A glutamate on a loop stands out in this site on ADP-ribose pyrophosphatase from Sulfolobaceae, a charged residue beside a cluster of phenylalanines. The binder is a nanobody. All structures and binding effects described here are computed predictions, and none has been measured.

Target sequence: MSRPLVAVGGVVFRGEKVLLVRRKHPPNQDRWAIPGGKVEFGETLRDALRREMKEETNLDVEPRVLMAVVEVLAEGYHYVILDFLCEEIGGSLTPSSDAKEAKFLSTEEWRSLDLSPTTREMLERFFRGEKIPLFLTEISK

Starting nanobody: QLQLVESGGGLVQAGGSMRLSCAASRNIYPYTAGWHRQAPGKQRELVAKILFDITNYADSVKGRFTISRDNTKNTVYLQMNSLKVEDTAVYYCAARFIGDSSSYWGQGTQVTVSS

Predicted starting complex, target first:
């Protein structure tokens, strides 16, 4: 019996630019999304996020604030994703083998890209001034 | 880029109240927004700041000043109660995007508290 998976994502800003990665795997393959990954057995949310951000982007981050809770029921996947607003505390941006690209993108830039639906909704609502945490759901076949 | 315009300053009697406003040219919810002040001959000091709903105050104003904002108007407020002569200063609005190293600043508004 398949179970929902828990994942974490790290929202990192440099100025008004947000860190996004081009996804290598489904769901939302080839779309831009918040970097992150699955929580492993025995990890806290913050430990998983520090690990995933280092692995995927080579950045050292400190999770600060829960920004969104995201449900993804798409392409046969079921994730509950906890996206944290993070402080960048070290490292040097280098995309890993698990991401095709990693970039800090301005609002103009990411609006022109093919973002995962929940990443687009999260960013639009956040910049519109909606209070965090946001609750977001993607349901697709 | 982001522009900040203060208003609401002026002359007030000690013990009185005054509200400062800082109108931003766009939504400042993702900014650490705040008020600084500079009295003659002194260095500029933080008075109050707000990020999301988290507020911080200088000890000298705690309990007397309240920072707030209205995201629908892109405006940050400083409500100043029980004003003292030592609160006399130019008050500056500042905003720094979350994670950024530099801030945008308003032009300042004079607050003068007379005894």
């Amino acid at each position: 019996m398949s179970r929902p998976l828990v994942a974490v994502g790290g929202v990192v800003f440099r100025g008004e630019k947000v860190l996004l990665v081009r996804r290598k795997h489904p769901p939302n393959q080839d779309r831009w999304a918040i970097p992150g990954g699955k929580v492993e057995f025995g990890e806290t949310l913050r430990d998983a996020l520090r690990r995933e951000m280092k692995e995927e982007t080579n950045l050292d981050v400190e999770p600060r604030v829960l920004m969104a809770v995201v449900e993804v029921l798409a392409e046969g996947y079921h994730y509950v994703i906890l996206d944290f607003l993070c402080e960048e505390i070290g490292g040097s941006l280098t995309p890993s083998s698990d991401a095709k690209e990693a970039k800090f993108l301005s609002t103009e830039e990411w609006r022109s890209l093919d973002l995962s639906p929940t990443t687009r909704e999260m960013l639009e609502r956040f910049f519109r001034g909606e209070k965090i945490p946001l609750f977001l759901t993607e349901i697709s076949k | 880029q982001l522009q900040l315009v203060e208003s609401g300053g002026g002359l007030v009697q000690a013990g009185g109240s005054m509200r400062l406003s800082c109108a931003a040219s766009r939504n400042i919810y993702p900014y650490t927004a705040g008020w600084h002040r500079q009295a003659p001959g002194k260095q500029r000091e933080l008075v109050a700041k707000i990020l999301f709903d988290i507020t911080n105050y200088a000890d000298s104003v705690k309990g007397r000043f309240t920072i707030s904002r209205d995201n629908t108007k892109n405006t940050v407020y400083l409500q100043m109660n029980s004003l003292k002569v030592e609160d006399t200063a130019v008050y500056y609005c500042a905003a720094r995007f979350i994670g950024d190293s530099s801030s945008y600043w308003g032009q300042g508004t004079q607050v003068t508290v007379s005894s």

Numbering is sequential along each chain and follows no antibody scheme. The target's glutamate is E16, its phenylalanines are F13, F126 and F127, and a second target loop runs from G129 to I132. Every edit is in the binder, and each mutant is made from and compared with the template, meaning the best design so far.

## P30R and D100E

Binder P30, in CDR1, rests on target F126, and binder D100, in CDR3, lies against target G15. With arginine and glutamate in their places, predicted affinity is lower, and the starting design remains the template. The mutant has no reliable pose. Both side chains grow and may crowd the interface, but their effects cannot be separated.

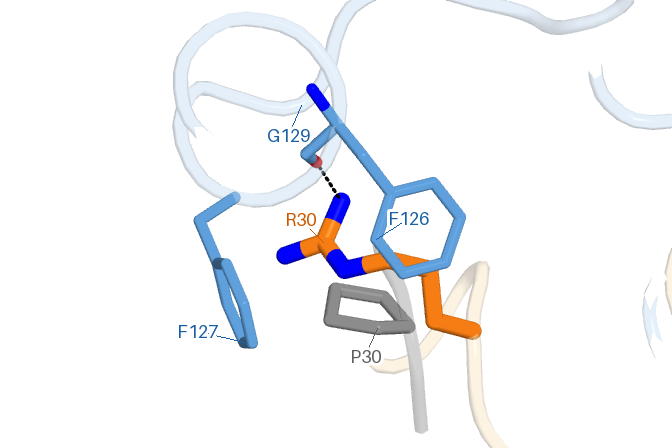
P30R near target F126, F127 and G129, with the old side chain in gray, the new one in orange and target residues in blue. Here and below, any dashes link polar atoms that lie close in one sampled model; the text counts only contacts that most of the models share.

## P30N

The same proline, in contact with target F126, now becomes asparagine. This edit is computed to be favorable and enters the template. N30 keeps the contact and adds a hydrogen bond to the F126 backbone, a plausible source of the gain, since an amide can donate hydrogen bonds and proline cannot. Binder F97 and I98 also reach target F126, and binder G99 bonds backbone to backbone with target G15, while binder N27 loses its bond to the backbone of target F127.

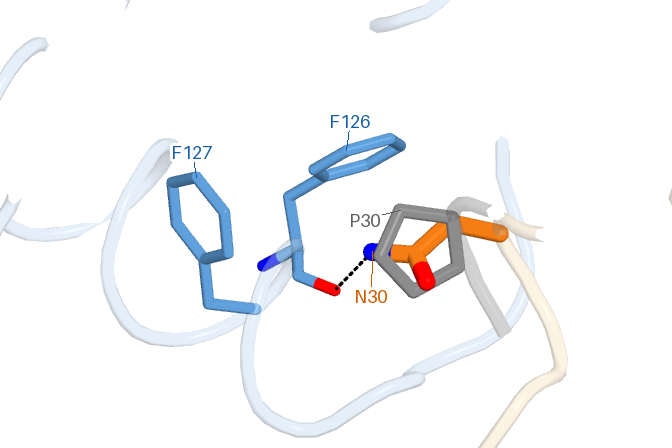
P30N beside target F126 and F127.

## I98V

Binder I98, in CDR3, touches target F13, L85 and F126. Shortening it by one carbon to valine gives a predicted gain, and the edit is carried forward. V98 still meets F13 and L85 but no longer reaches F126. The contacts alone do not explain the improvement.

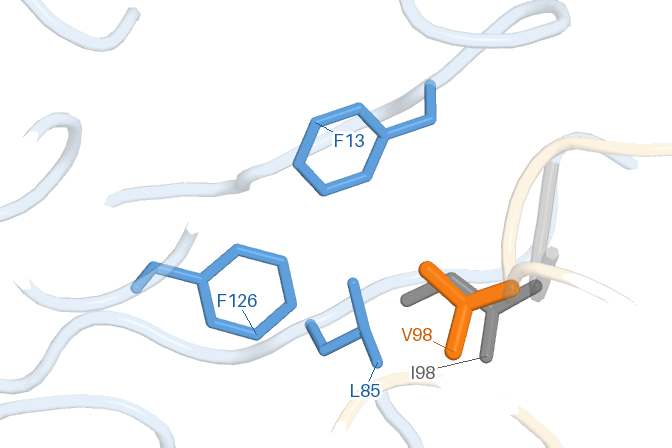
I98V with target F13, L85 and F126.

## F97I and D100A

In CDR3, binder F97 spreads across target F13, G15, E16, F126 and F127, while binder D100 now only grazes G15 and E16. With isoleucine at 97 and alanine at 100, the mutant is expected to be a much stronger binder and becomes the template.

I97 keeps the ring's partners except G15, and A100 settles against target F13. The pose shifts: the backbone of binder L2 bonds to target E16, and binder N27 gains contact with target R128 and G129. Binder Y29 loses target E130 and its bond to the I132 backbone, and binder F52 leaves target V65, where binder V98 now rests. A compact branched side chain and the removal of a charge may let CDR3 sit better on the aromatic patch, though neither edit can take the credit alone.

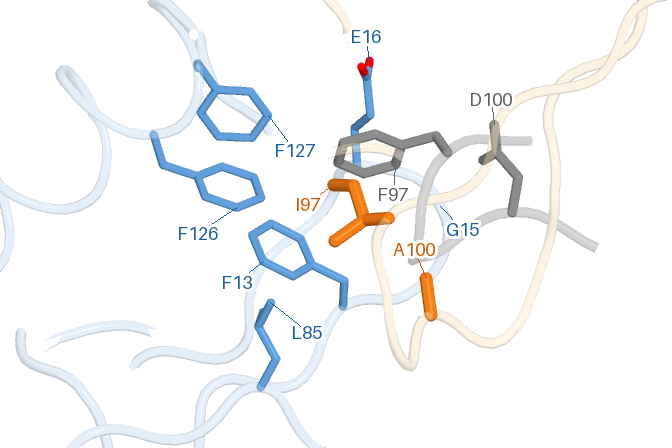
F97I and D100A among target F13, G15, E16, L85, F126 and F127.

## N30L

Binder N30 now touches target F126 and hydrogen-bonds to the backbone of target F126, E130 and I132. Leucine here is predicted to destabilize the complex greatly, so asparagine stays. No dependable pose emerges. Leucine is similar in size but its side chain cannot hydrogen-bond, which suggests that filling the space is not enough.

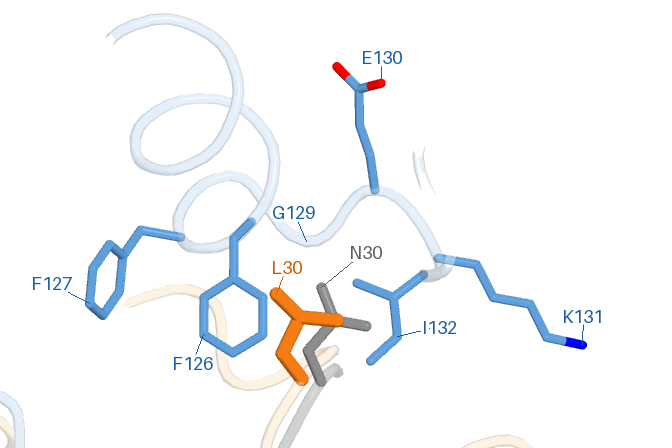
N30L laid onto the template's pose, near target F126, E130 and I132.

## I97V

Binder I97 sits among target F13, E16, F126 and F127. Trimming it to valine brings a large predicted loss, and the template is unchanged. The mutant cannot be placed with confidence. Valine keeps the branching but lacks one carbon, so isoleucine's extra reach probably helps fill the space between the rings. The same substitution was a predicted gain at neighboring position 98, showing how much depends on location.

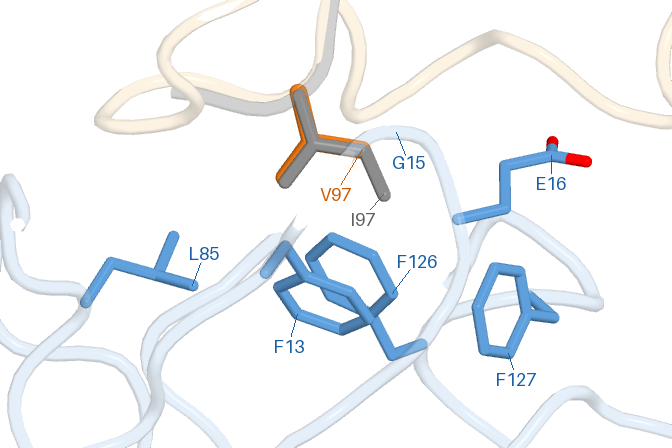
I97V laid onto the template's pose, among target F13, E16, F126 and F127.

## N30Y and S102D

Tyrosine replaces binder N30, which bonds to the backbone of target F126, E130 and I132, and aspartate replaces binder S102, a CDR3 residue bonded to the backbone of target G15. Predicted affinity is much lower, and neither edit is kept.

Y30 touches target F126 and the loop from G129 to I132, bonding to the backbone of E130, K131 and I132. D102 merely brushes target R14 and G15. Binder N27, Y29 and F52 lose contact with target R128, K131 and I132, respectively. The bulky ring may displace its neighbors, the lost serine bond may be costly, or both.

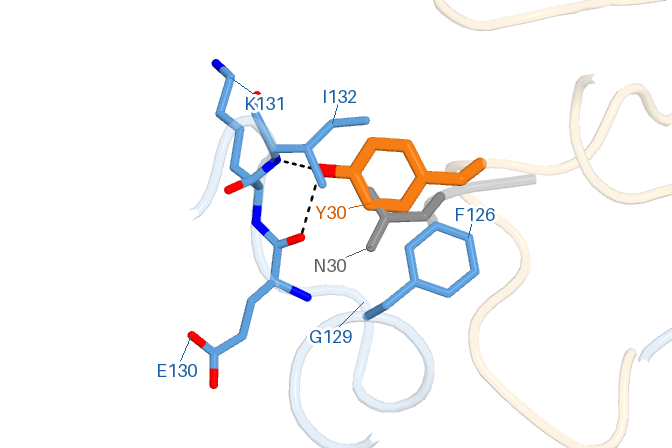
N30Y against target F126 and the loop from G129 to I132.

## Y31F

Binder Y31, in CDR1, lies against target E16 and F127 and hydrogen-bonds to E16. The change to phenylalanine is computed to be highly unfavorable, so tyrosine remains. The mutant's pose is uncertain, but only the hydroxyl has been removed, which points to its bond with the glutamate as an important anchor.

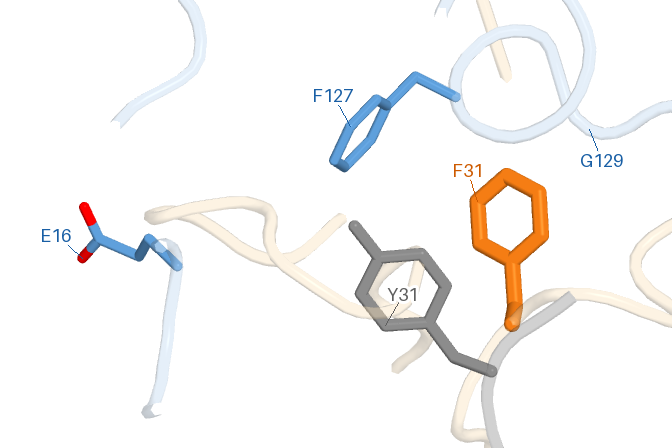
Y31F near target E16, F127 and G129.

## Y29T

In CDR1, binder Y29 covers target G129 and K131. With threonine there, the nanobody is expected to be a far weaker binder, and the edit is dropped. No reliable contacts can be assigned. A flat ring can lie over a glycine and along a lysine's carbon chain, a surface that threonine is probably too short to span.

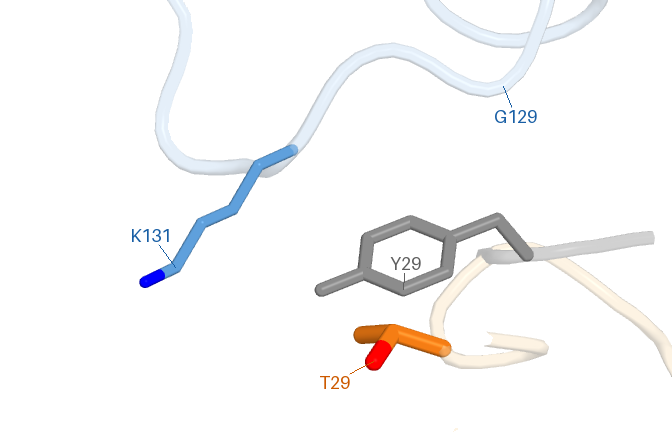
Y29T beside target G129 and K131.

## F52L

Binder F52, in CDR2, leans on target K131 and I132. Leucine leaves predicted affinity about the same, and the template keeps phenylalanine. L52 makes only glancing contact with I132, and binder N27 loses target G129. The ring's packing therefore seems to contribute little.

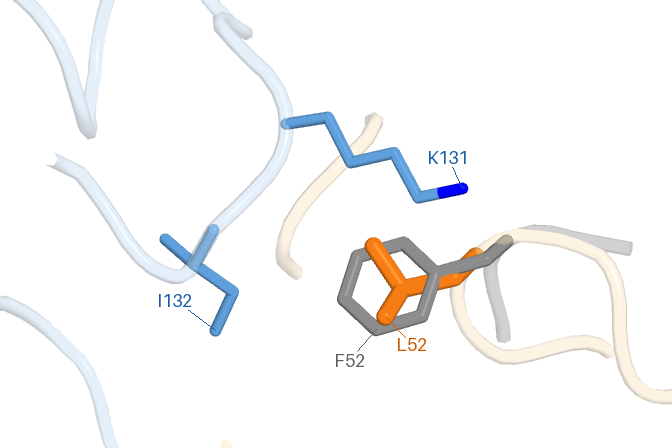
F52L next to target K131 and I132.

## N27P and Y104D

Binder N27, in CDR1, contacts target R128 and G129. Binder Y104, in CDR3, covers target G15 and E16 and bonds to the E16 backbone. Proline at 27 with aspartate at 104 produces a large predicted loss, and both are discarded. There is no trustworthy pose to inspect. Proline may distort CDR1, and aspartate may be repelled by E16, but the pair does not reveal which matters.

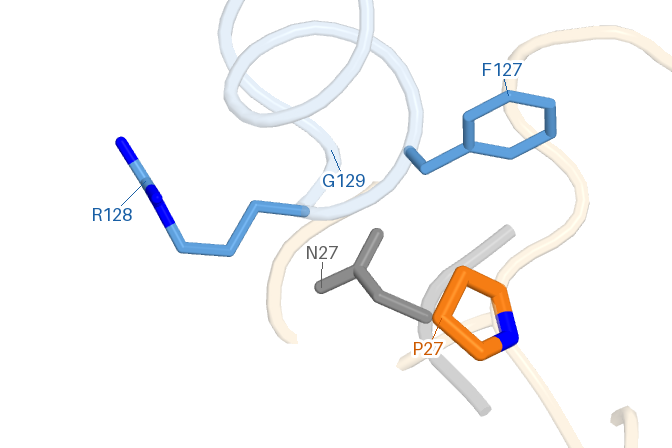
N27P near target F127, R128 and G129.

## I97M and Y104R

Methionine takes the place of binder I97 among target F13, E16, F126 and F127, and arginine that of binder Y104 on target G15 and E16. Together they are predicted to destabilize the complex severely, leaving the template as it is. The pose is unresolved. Flexible methionine may fit the patch poorly, or arginine may fail to replace the ring's packing, despite a charge that complements E16.

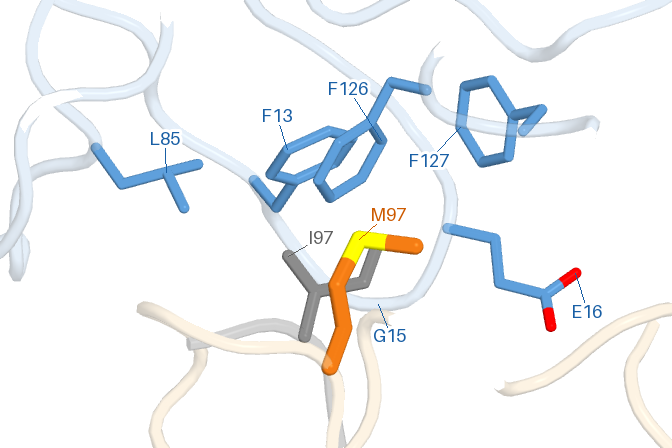
I97M among target F13, E16, F126 and F127.

## Y104Q

Binder Y104, lying over target G15 and E16 and bonded to the E16 backbone, now changes alone, to glutamine. Predicted affinity is far lower, so tyrosine is retained. Q104 makes no lasting contact with the target, and binder S101 loses its backbone-to-backbone bond with target F13. The ring probably both covers the target loop and steadies the nearby stretch of CDR3.

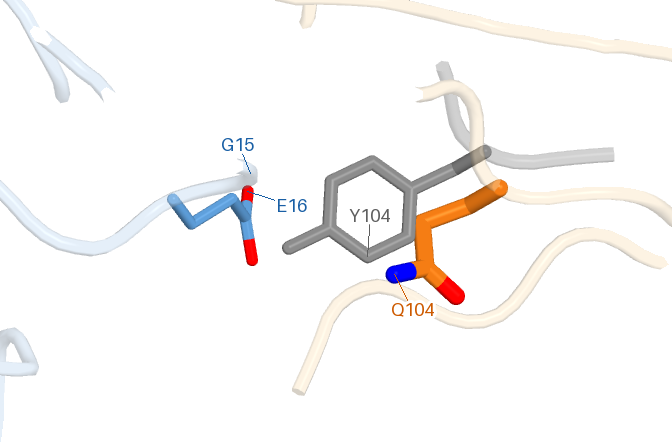
Y104Q beside target G15 and E16.

## N30D

Binder N30, touching target F126 and bonded to the backbone of F126, E130 and I132, becomes aspartate. The edit is computed to be strongly unfavorable and is not adopted. No convincing pose is found. Aspartate has nearly the same shape but trades a hydrogen-bond donor for a negative charge, a poor match for backbone carbonyls. Together with the other edits here, this suggests a need for a small, neutral donor.

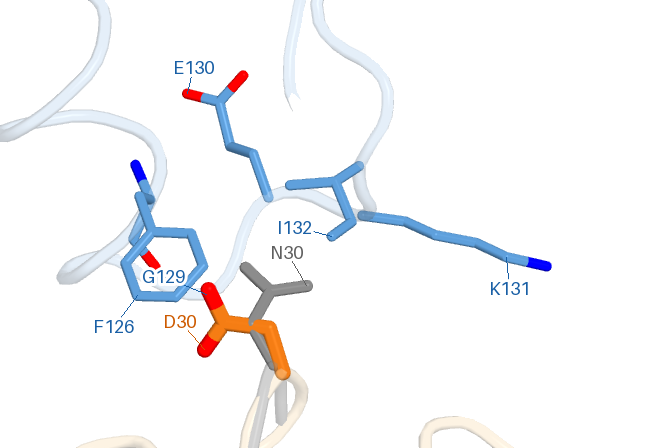
N30D laid onto the template's pose, near target F126, E130 and I132.

## Y29M and Y31N

Binder Y29, on target G129 and K131, becomes methionine, and binder Y31, on target E16 and F127, becomes asparagine. This mutant is expected to be a much weaker binder, and the template stands. Its placement is uncertain. Methionine lacks a flat face and asparagine may be too short to reach E16, so either could be responsible.

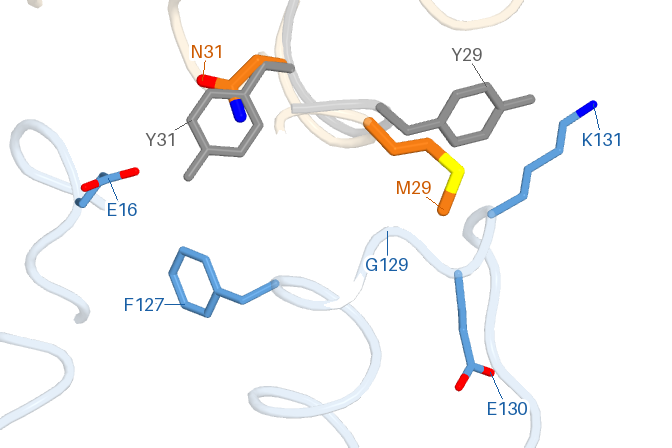
Y29M and Y31N laid onto the template's pose, near target E16, F127, G129 and K131.

## I97Q

Glutamine replaces binder I97 in its niche among target F13, E16, F126 and F127. The result is a large predicted loss, and isoleucine stays. The mutant settles into no clear pose. Burying an amide among phenylalanines probably costs hydrogen bonds to water that the rings cannot replace.

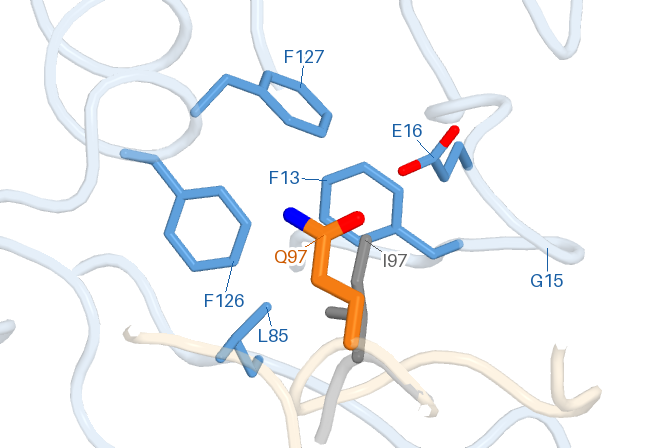
I97Q laid onto the template's pose, among target F13, E16, F126 and F127.

## What this target wants

The best design carries P30N, F97I, I98V and D100A. Its predicted affinity is much higher than that of the starting nanobody, and its interface is modelled with confidence.

Final sequence: QLQLVESGGGLVQAGGSMRLSCAASRNIYNYTAGWHRQAPGKQRELVAKILFDITNYADSVKGRFTISRDNTKNTVYLQMNSLKVEDTAVYYCAARIVGASSSYWGQGTQVTVSS

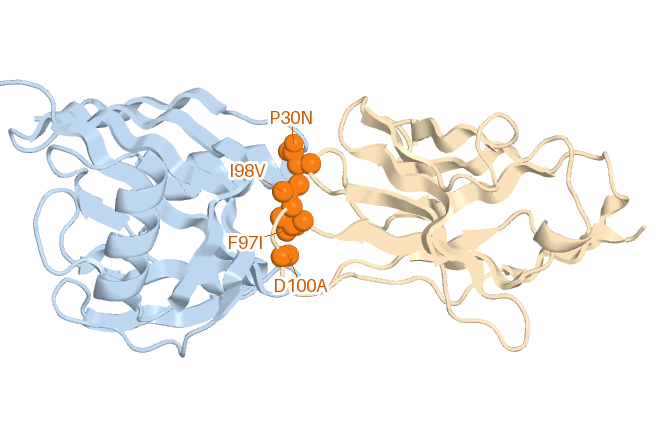
The final complex, with the target in pale blue, the binder in pale orange and side chains that differ from the start as orange spheres.

The predictions favor a closely fitted hydrophobic center surrounded by hydrogen bonds, many of them to the target's backbone. At binder position 97 they favor isoleucine against the target's phenylalanines, with small nonpolar residues nearby: valine at 98 and alanine at 100, the latter introduced only together with I97. At binder position 30 they favor asparagine, whose amide suits the backbone of target F126, E130 and I132.

Tyrosine is preferred at binder position 29, over target G129 and K131, and at positions 31 and 104, around target E16. That glutamate also forms a salt bridge with binder R26, which no mutant tests. Binder position 52 is more tolerant and accepts leucine.

The predictions argue against a shorter or polar side chain at 97, leucine or a negative charge at 30, removal of the hydroxyl at 31, and loss of the rings at 29 and 104.